# Editing a helical minibinder against a gamma-glutamylcyclotransferase family protein

A methionine on a target loop lay in the thick of this binding site, with an arginine, an isoleucine and a tyrosine from the binder gathered around it. The target was a gamma-glutamylcyclotransferase family protein from an unclassified Thioalkalivibrio, possibly a single domain of it, and the binder was a 78-residue miniprotein. Nothing here was measured; every structure and outcome was predicted.

Target sequence: MSSPFIDLFVYGTLKRGYANFAAHCGHALEVVPASVPGWLYHLPHGYPGAVIAQERILAEGSDDPEADAALQWRHDPPASPAPVSGYDRIQGEIMRLPEPRRSLPPVDRLEDFRADGRGMYRRALVLADPDPSSGSGPASGPRPVWMYWMPEIPAGRYLRRGVWPEG

Starting binder: GLGLTPAERQAILQAVWNEFRIAAYRWWRERRRRARAARRARGDDSDGAADDRRNRRELILMHEEFEVVMRRLAALLQ

The binder's first helix ran across that methionine, target Met120, and formed salt bridges with target Glu111, Asp112 and Glu152. Its second helix lay against the target loops carrying Pro44, His45, Pro154 and Ala155. Each step began from the best design so far and was judged against it.

## Step 1: Arg26Glu/Arg29Tyr

With Arg26Glu/Arg29Tyr in place, the binder was predicted to bind far worse. On the first helix, Arg26 had formed a salt bridge with target Asp112, while Arg29 had hydrogen-bonded to the backbone of target Arg118 and Gly119. The variant could not be placed reliably on the target. Glutamate may have repelled Asp112, and tyrosine may have been a poor substitute for arginine's flexible hydrogen-bond donors, but the effects could not be separated. Both edits were dropped.

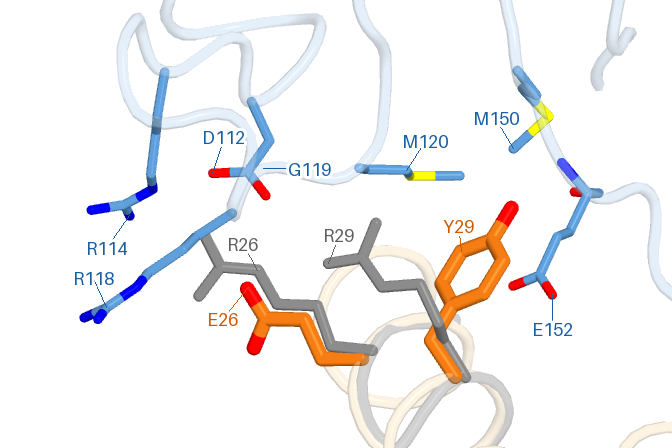
Arg26Glu/Arg29Tyr laid onto the earlier pose near target Asp112, Arg114, Arg118 and Gly119, with old side chains gray, new ones orange and target residues blue. Each close-up shows one of several predicted models, with close polar atoms joined by dashes; some don't hold up in repeat predictions, and the text doesn't count them.

## Step 2: Arg56Tyr

The binder with Arg56Tyr was a stronger predicted hit than the starting design. On the second helix, Arg56 had rested against target Ala155. Tyrosine spread over target Pro44, Pro154, Ala155 and Gly156 and hydrogen-bonded to the Ala155 backbone, while binder Ile60 gained contact with Pro44. An aromatic ring probably suited this patch of prolines and small residues better than a flexible, charged chain. The edit was kept.

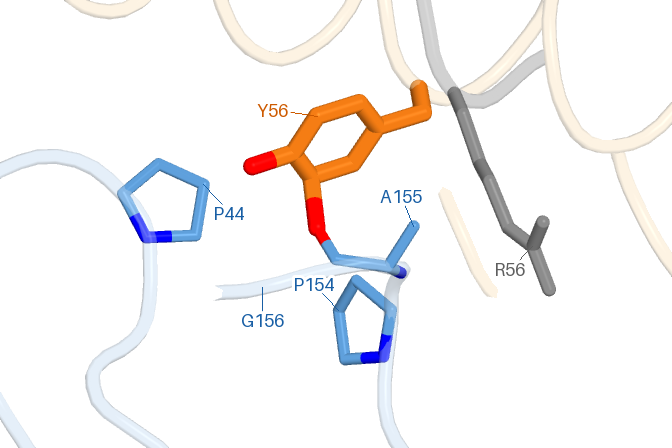
Arg56Tyr beside target Pro44, Pro154, Ala155 and Gly156.

## Step 3: Arg26His

With Arg26His, computed binding improved over the best design so far. Arginine had paired with target Asp112 but also sat near the positive charge of target Arg114. Histidine hydrogen-bonded to Asp112 and lay against target Gly119. Being mostly neutral, it may have suited a spot where either charge would meet a repelling neighbour. The edit was carried forward.

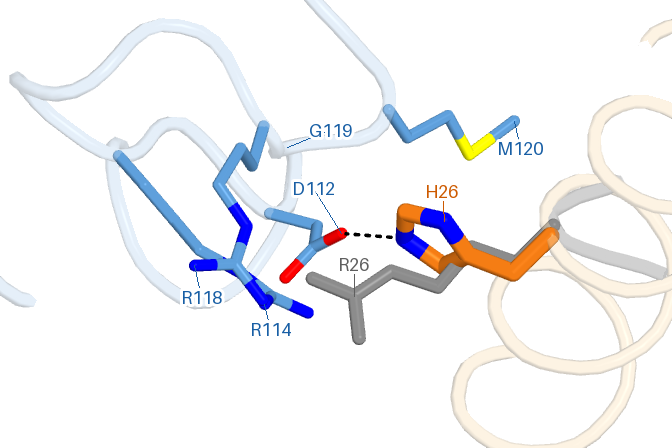
Arg26His with target Asp112, Arg114 and Gly119.

## Step 4: Tyr25Ile

Consider Tyr25Ile, which greatly worsened predicted binding. From the first helix, Tyr25 had touched target Met120, Met150 and Pro154 and hydrogen-bonded to the backbone of target Glu152. Isoleucine met target Tyr47, Met120 and Pro154 but lost Met150 and the hydrogen bond, and the contacts of binder Trp17 and Arg29 also shifted. Hydrophobicity alone apparently could not replace the ring's reach and polar tip. Tyrosine stayed.

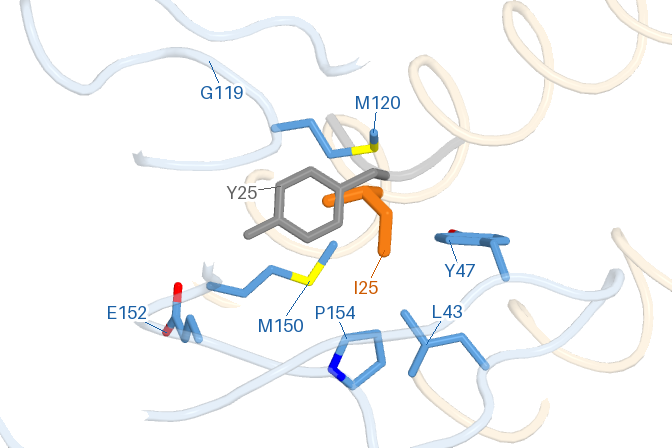
Tyr25Ile among target Tyr47, Met120, Met150, Glu152 and Pro154.

## Step 5: Gln14Ser

With Gln14Ser in place, the binder roughly matched the best design so far in predicted binding. Gln14, on the first helix, had only grazed target Ala19 and Asn20, and serine made no lasting contact. Elsewhere, binder His63 gained a hydrogen bond to target His45. Position 14 seemed too peripheral for the shortening to matter, and the edit was not kept.

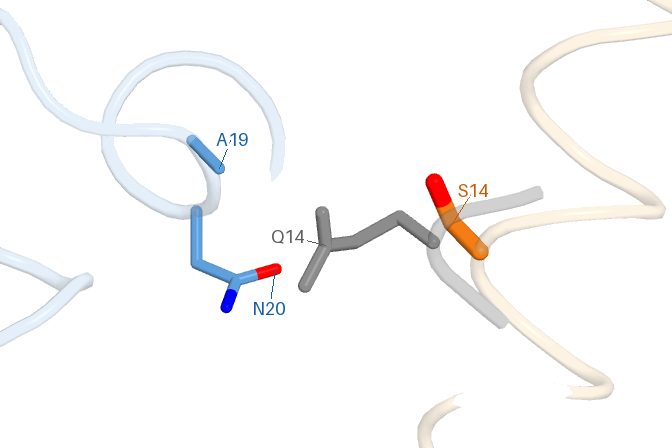
Gln14Ser near target Ala19 and Asn20.

## Step 6: Ile22Ala

Carrying Ile22Ala, the binder was expected to bind the target far worse. Ile22, on the first helix, had nestled against target Asp112 and Met120, and with alanine no dependable binding arrangement emerged. A lone methyl group probably left too much empty space beside the methionine. Isoleucine was retained.

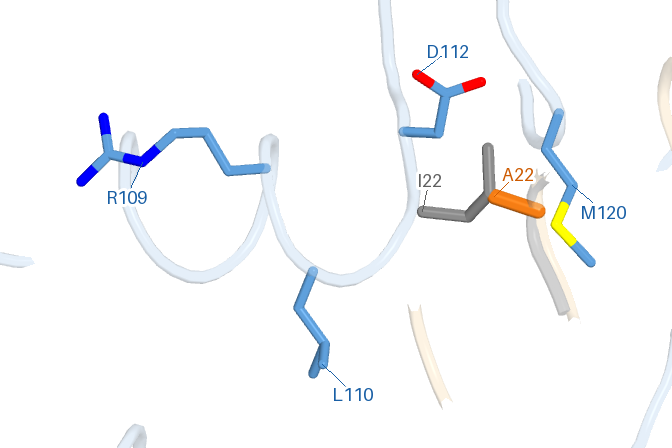
Ile22Ala laid onto the earlier pose beside target Leu110, Asp112 and Met120.

## Step 7: His63Tyr

His63Tyr gave a predicted hit comparable to the best design so far. Both the old and the new ring leaned from the second helix onto target His45. That contact appeared to accept either aromatic side chain, with no reward for the larger one. Histidine remained.

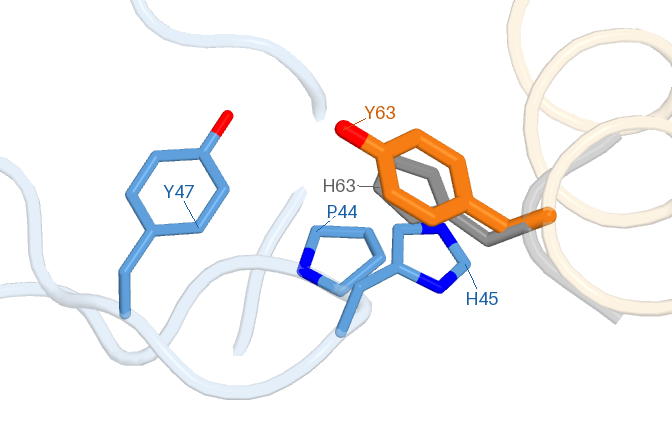
His63Tyr with target Pro44, His45 and Tyr47.

## Step 8: Asn55Leu/Phe66Asn

After Asn55Leu/Phe66Asn, modelled binding improved over the best design so far. Neither second-helix position had been in steady contact with the target. Leu55 still was not, but Asn66 formed a hydrogen bond with target His45.

The surrounding interface adjusted too. Binder Arg21 gained contact with target His45, binder His63 bonded to that residue's backbone, and binder Leu59 reached target Pro44. In exchange, binder Trp17 left target Tyr47, Arg21 left target Met120, and binder Tyr56 lost its hydrogen bond to target Ala155. A polar partner for His45 was a plausible explanation, but leucine also favors helices more than asparagine does, and neither edit was tested alone. Both were carried forward.

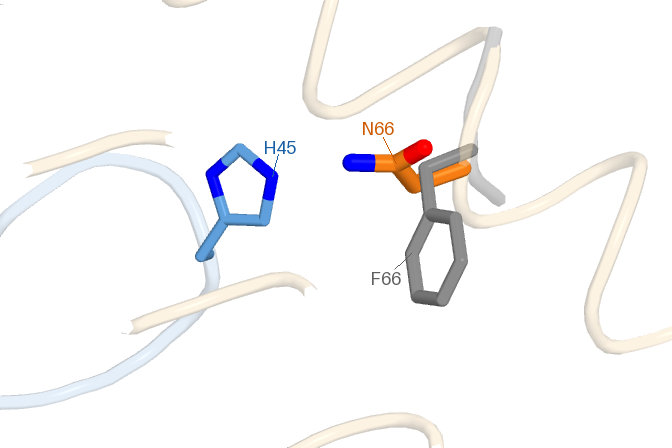
Phe66Asn beside target His45.

## Step 9: Asn18Arg/Arg29Val

Consider Asn18Arg/Arg29Val, which sharply weakened predicted binding. On the first helix, Arg18 kept asparagine's hydrogen bond to the backbone of target Leu110, pressed against that residue and added a backbone bond to target Arg109. However, binder Arg21 lost its own bond to Leu110 and its salt bridge with target Glu111. Val29 gave up the backbone bonds to target Arg118 and Gly119 and merely brushed target Glu152. Either the disturbance of Arg21 or the loss of Arg29 could have outweighed the new contacts. The pair was discarded.

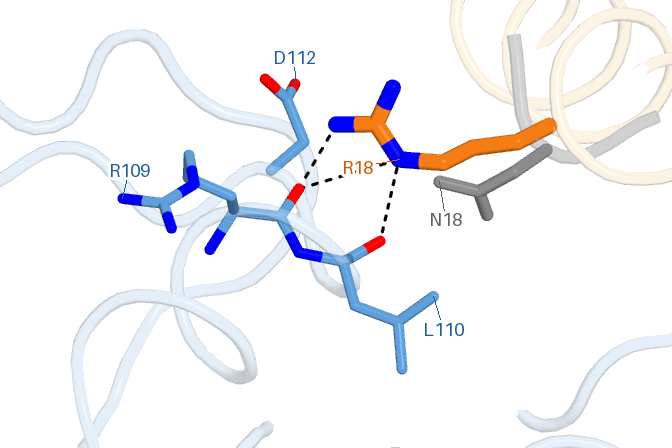
Asn18Arg with target Arg109, Leu110 and Asp112.

## Step 10: Leu59Met

With Leu59Met in place, the binder was predicted to perform about as well as the best design so far. Methionine touched target Pro44 and Pro154 from the second helix, just as leucine had. A flexible hydrophobic chain of similar size seemed to do the same job. Leucine stayed.

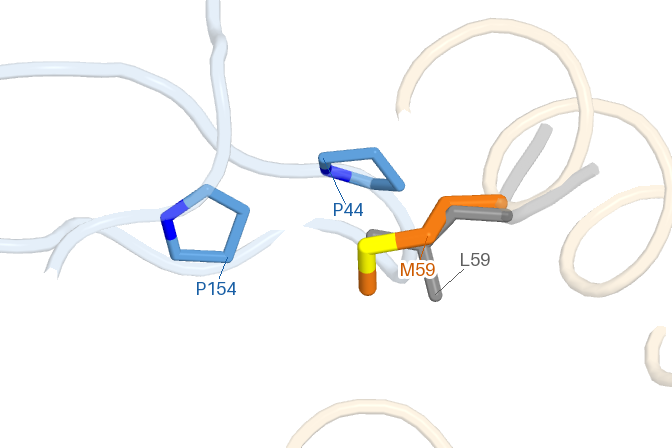
Leu59Met beside target Pro44 and Pro154.

## Step 11: Trp28Phe

With Trp28Phe, the binder was expected to bind the target worse. On the first helix, Trp28 had covered target Glu152, Ile153 and Pro154, whereas phenylalanine reached only Pro154. Binder Arg29 also lost its hydrogen bond to the backbone of target Arg118. The broader indole ring was probably needed to span this stretch of loop, and the edit was dropped.

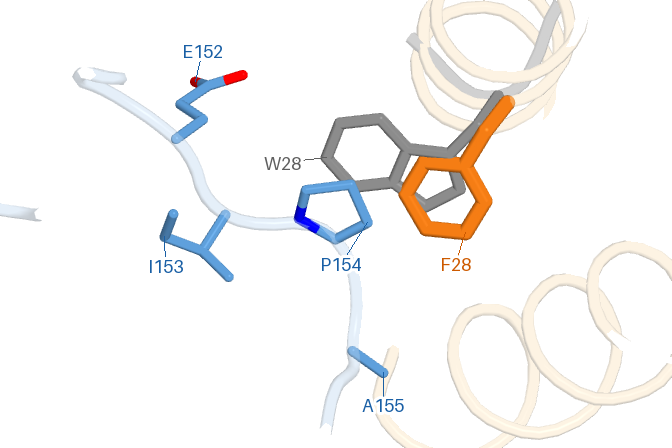
Trp28Phe against target Glu152, Ile153, Pro154 and Ala155.

## Step 12: Tyr25Ala

The binder with Tyr25Ala was a far weaker predicted hit than the best design so far. Alanine removed the ring that had met target Met120, Met150 and Pro154, along with the hydroxyl available to the target Glu152 backbone, and the variant found no convincing placement. As with isoleucine, a shorter nonpolar side chain seemed unable to fill tyrosine's role. The edit was not kept.

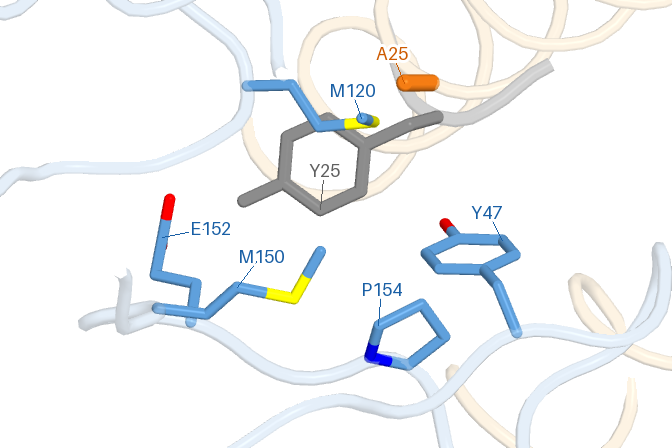
Tyr25Ala laid onto the earlier pose among target Met120, Met150, Glu152 and Pro154.

## Step 13: Arg21Ile/Leu59Tyr

With Arg21Ile/Leu59Tyr, computed binding deteriorated relative to the best design so far. Binder Arg21 had lain against target His45 and Tyr47, bonded to the target Leu110 backbone and paired with target Glu111. Isoleucine offered only nonpolar contact, with target Tyr47 and Met120.

Binder Tyr59 kept leucine's proline contacts and added a hydrogen bond to target Tyr47. Nearby, binder Tyr56 traded contact with target Gly156 for a backbone bond to target Ala155, and binder His63 lost target Pro44 and its backbone bond to His45. Lost polar contacts at position 21 or added bulk at position 59 could each have contributed. Neither edit was kept.

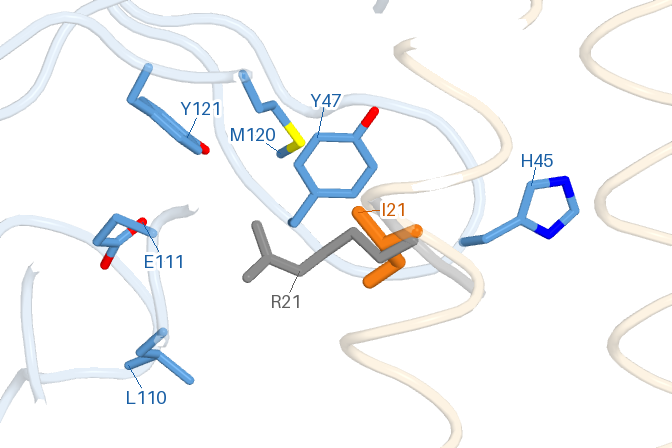
Arg21Ile with target His45, Tyr47, Leu110, Glu111 and Met120.

## Step 14: Tyr25Asp/Tyr56Asp

Consider Tyr25Asp/Tyr56Asp, which made predicted binding far worse. Binder Tyr25 had sat among target Met120, Met150 and Pro154, and binder Tyr56 had covered target Pro44, Ala155 and Gly156. No trustworthy complex was obtained with the aspartates. Small, charged groups are costly to strip of water and probably suited these largely nonpolar patches poorly, although each edit's share was unknown. Both tyrosines stayed.

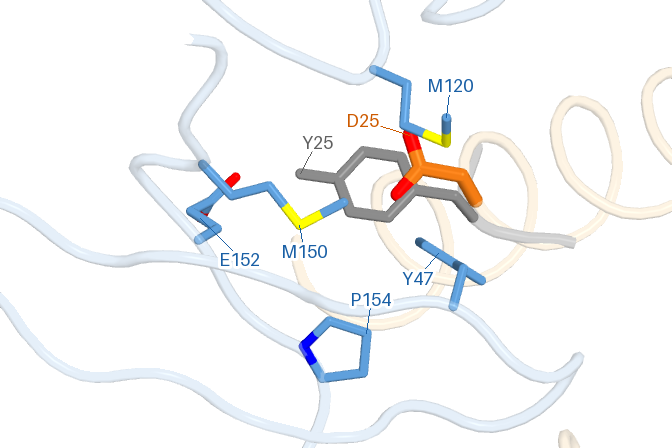
Tyr25Asp laid onto the earlier pose near target Tyr47, Met120, Met150, Glu152 and Pro154.

## Step 15: Leu59Phe

With Leu59Phe in place, the binder underperformed the best design so far in predicted binding. Phenylalanine touched target Pro44 and Pro154 as leucine had, while binder Arg21 regained target Met120 and binder Tyr56 regained its backbone bond to target Ala155. These contacts did not explain the decline. Since methionine had been tolerated, the rigid ring may simply have fitted less comfortably. The edit was set aside.

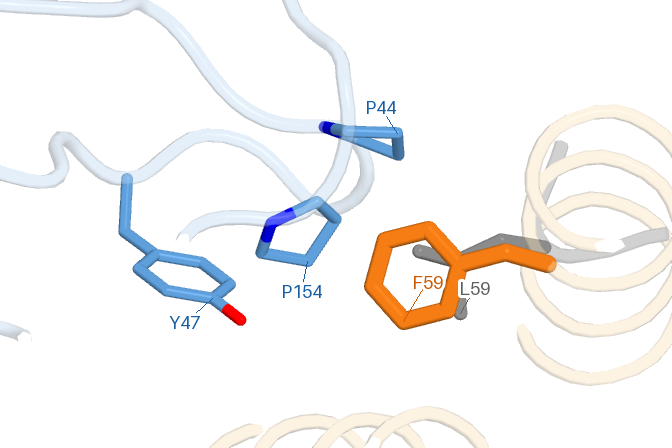
Leu59Phe beside target Pro44, Tyr47 and Pro154.

## Step 16: Leu59Tyr

With Leu59Tyr alone, the binder was predicted to bind worse. Tyrosine kept the contacts with target Pro44 and Pro154, touched target His45 and hydrogen-bonded to target Tyr47, but binder His63 lost its bond to the His45 backbone. Both aromatic replacements had now fallen short, suggesting a preference for an aliphatic shape here. This also meant that the decline in step 13 could not be pinned on Arg21Ile. Leucine was retained.

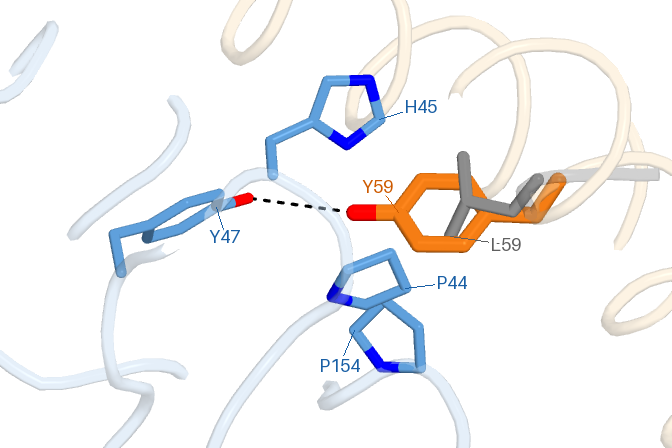
Leu59Tyr with target Pro44, His45, Tyr47 and Pro154.

## Step 17: Glu67Arg

After Glu67Arg, modelled binding held about steady. Glu67, on the second helix, had hydrogen-bonded to target His45 in the starting design but by now had no persistent contact, and arginine made none either. Binder Arg33 gained a salt bridge with target Glu152, without evident benefit. The charge reversal probably lay too far out to matter and was not kept.

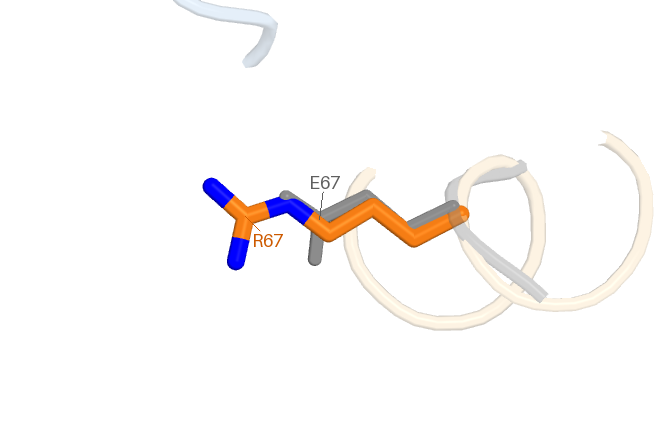
Glu67Arg, with no target residue close enough to be drawn.

## The final design: Arg26His/Asn55Leu/Arg56Tyr/Phe66Asn

The best design overall combined the edits from steps 2, 3 and 8. It was predicted to bind far better than the start, and its interface was modelled with confidence.

Final binder: GLGLTPAERQAILQAVWNEFRIAAYHWWRERRRRARAARRARGDDSDGAADDRRLYRELILMHEENEVVMRRLAALLQ

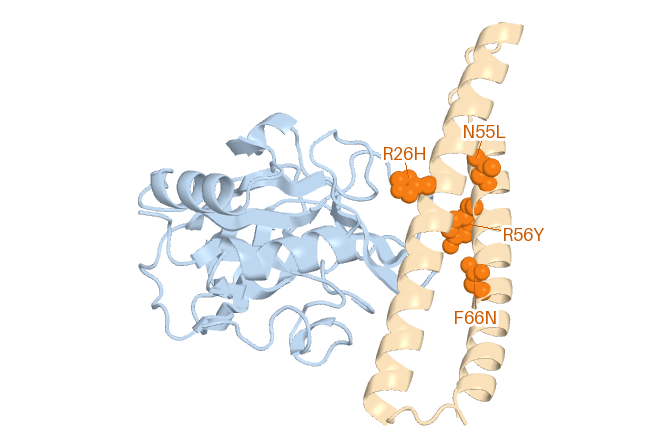
The whole final complex, with the target pale blue, the binder pale orange and the side chains that differ from the start shown as orange spheres.

## What this target wants from a binder

The predictions favored a first helix with substantial side chains against the target's loops: isoleucine at binder position 22 beside Met120, tyrosine at 25 reaching Met150 and the Glu152 backbone, and tryptophan at 28 spanning Glu152 to Pro154. At binder position 26, near the opposite charges of target Asp112 and Arg114, they preferred histidine to arginine. Binder Arg21 and Arg29 supplied polar contacts around this core, though neither was edited alone, so their individual importance remained an inference.

On the second helix, the predictions favored tyrosine at 56 over target Pro44, Ala155 and Gly156, and leucine or methionine at 59 against the target's prolines. Histidine or tyrosine served at binder position 63 beside target His45, and binder Asn66, a hydrogen-bond partner for that histidine, was favored in combination with Leu55. Binder positions 14 and 67 tolerated the changes tried.

The changes to avoid, by these predictions, were smaller side chains at binder positions 22, 25 and 28, aspartates replacing the tyrosines at 25 and 56, and the paired edits that removed Arg29. Aromatic rings at 59 were also disfavored, even when they brought new contacts.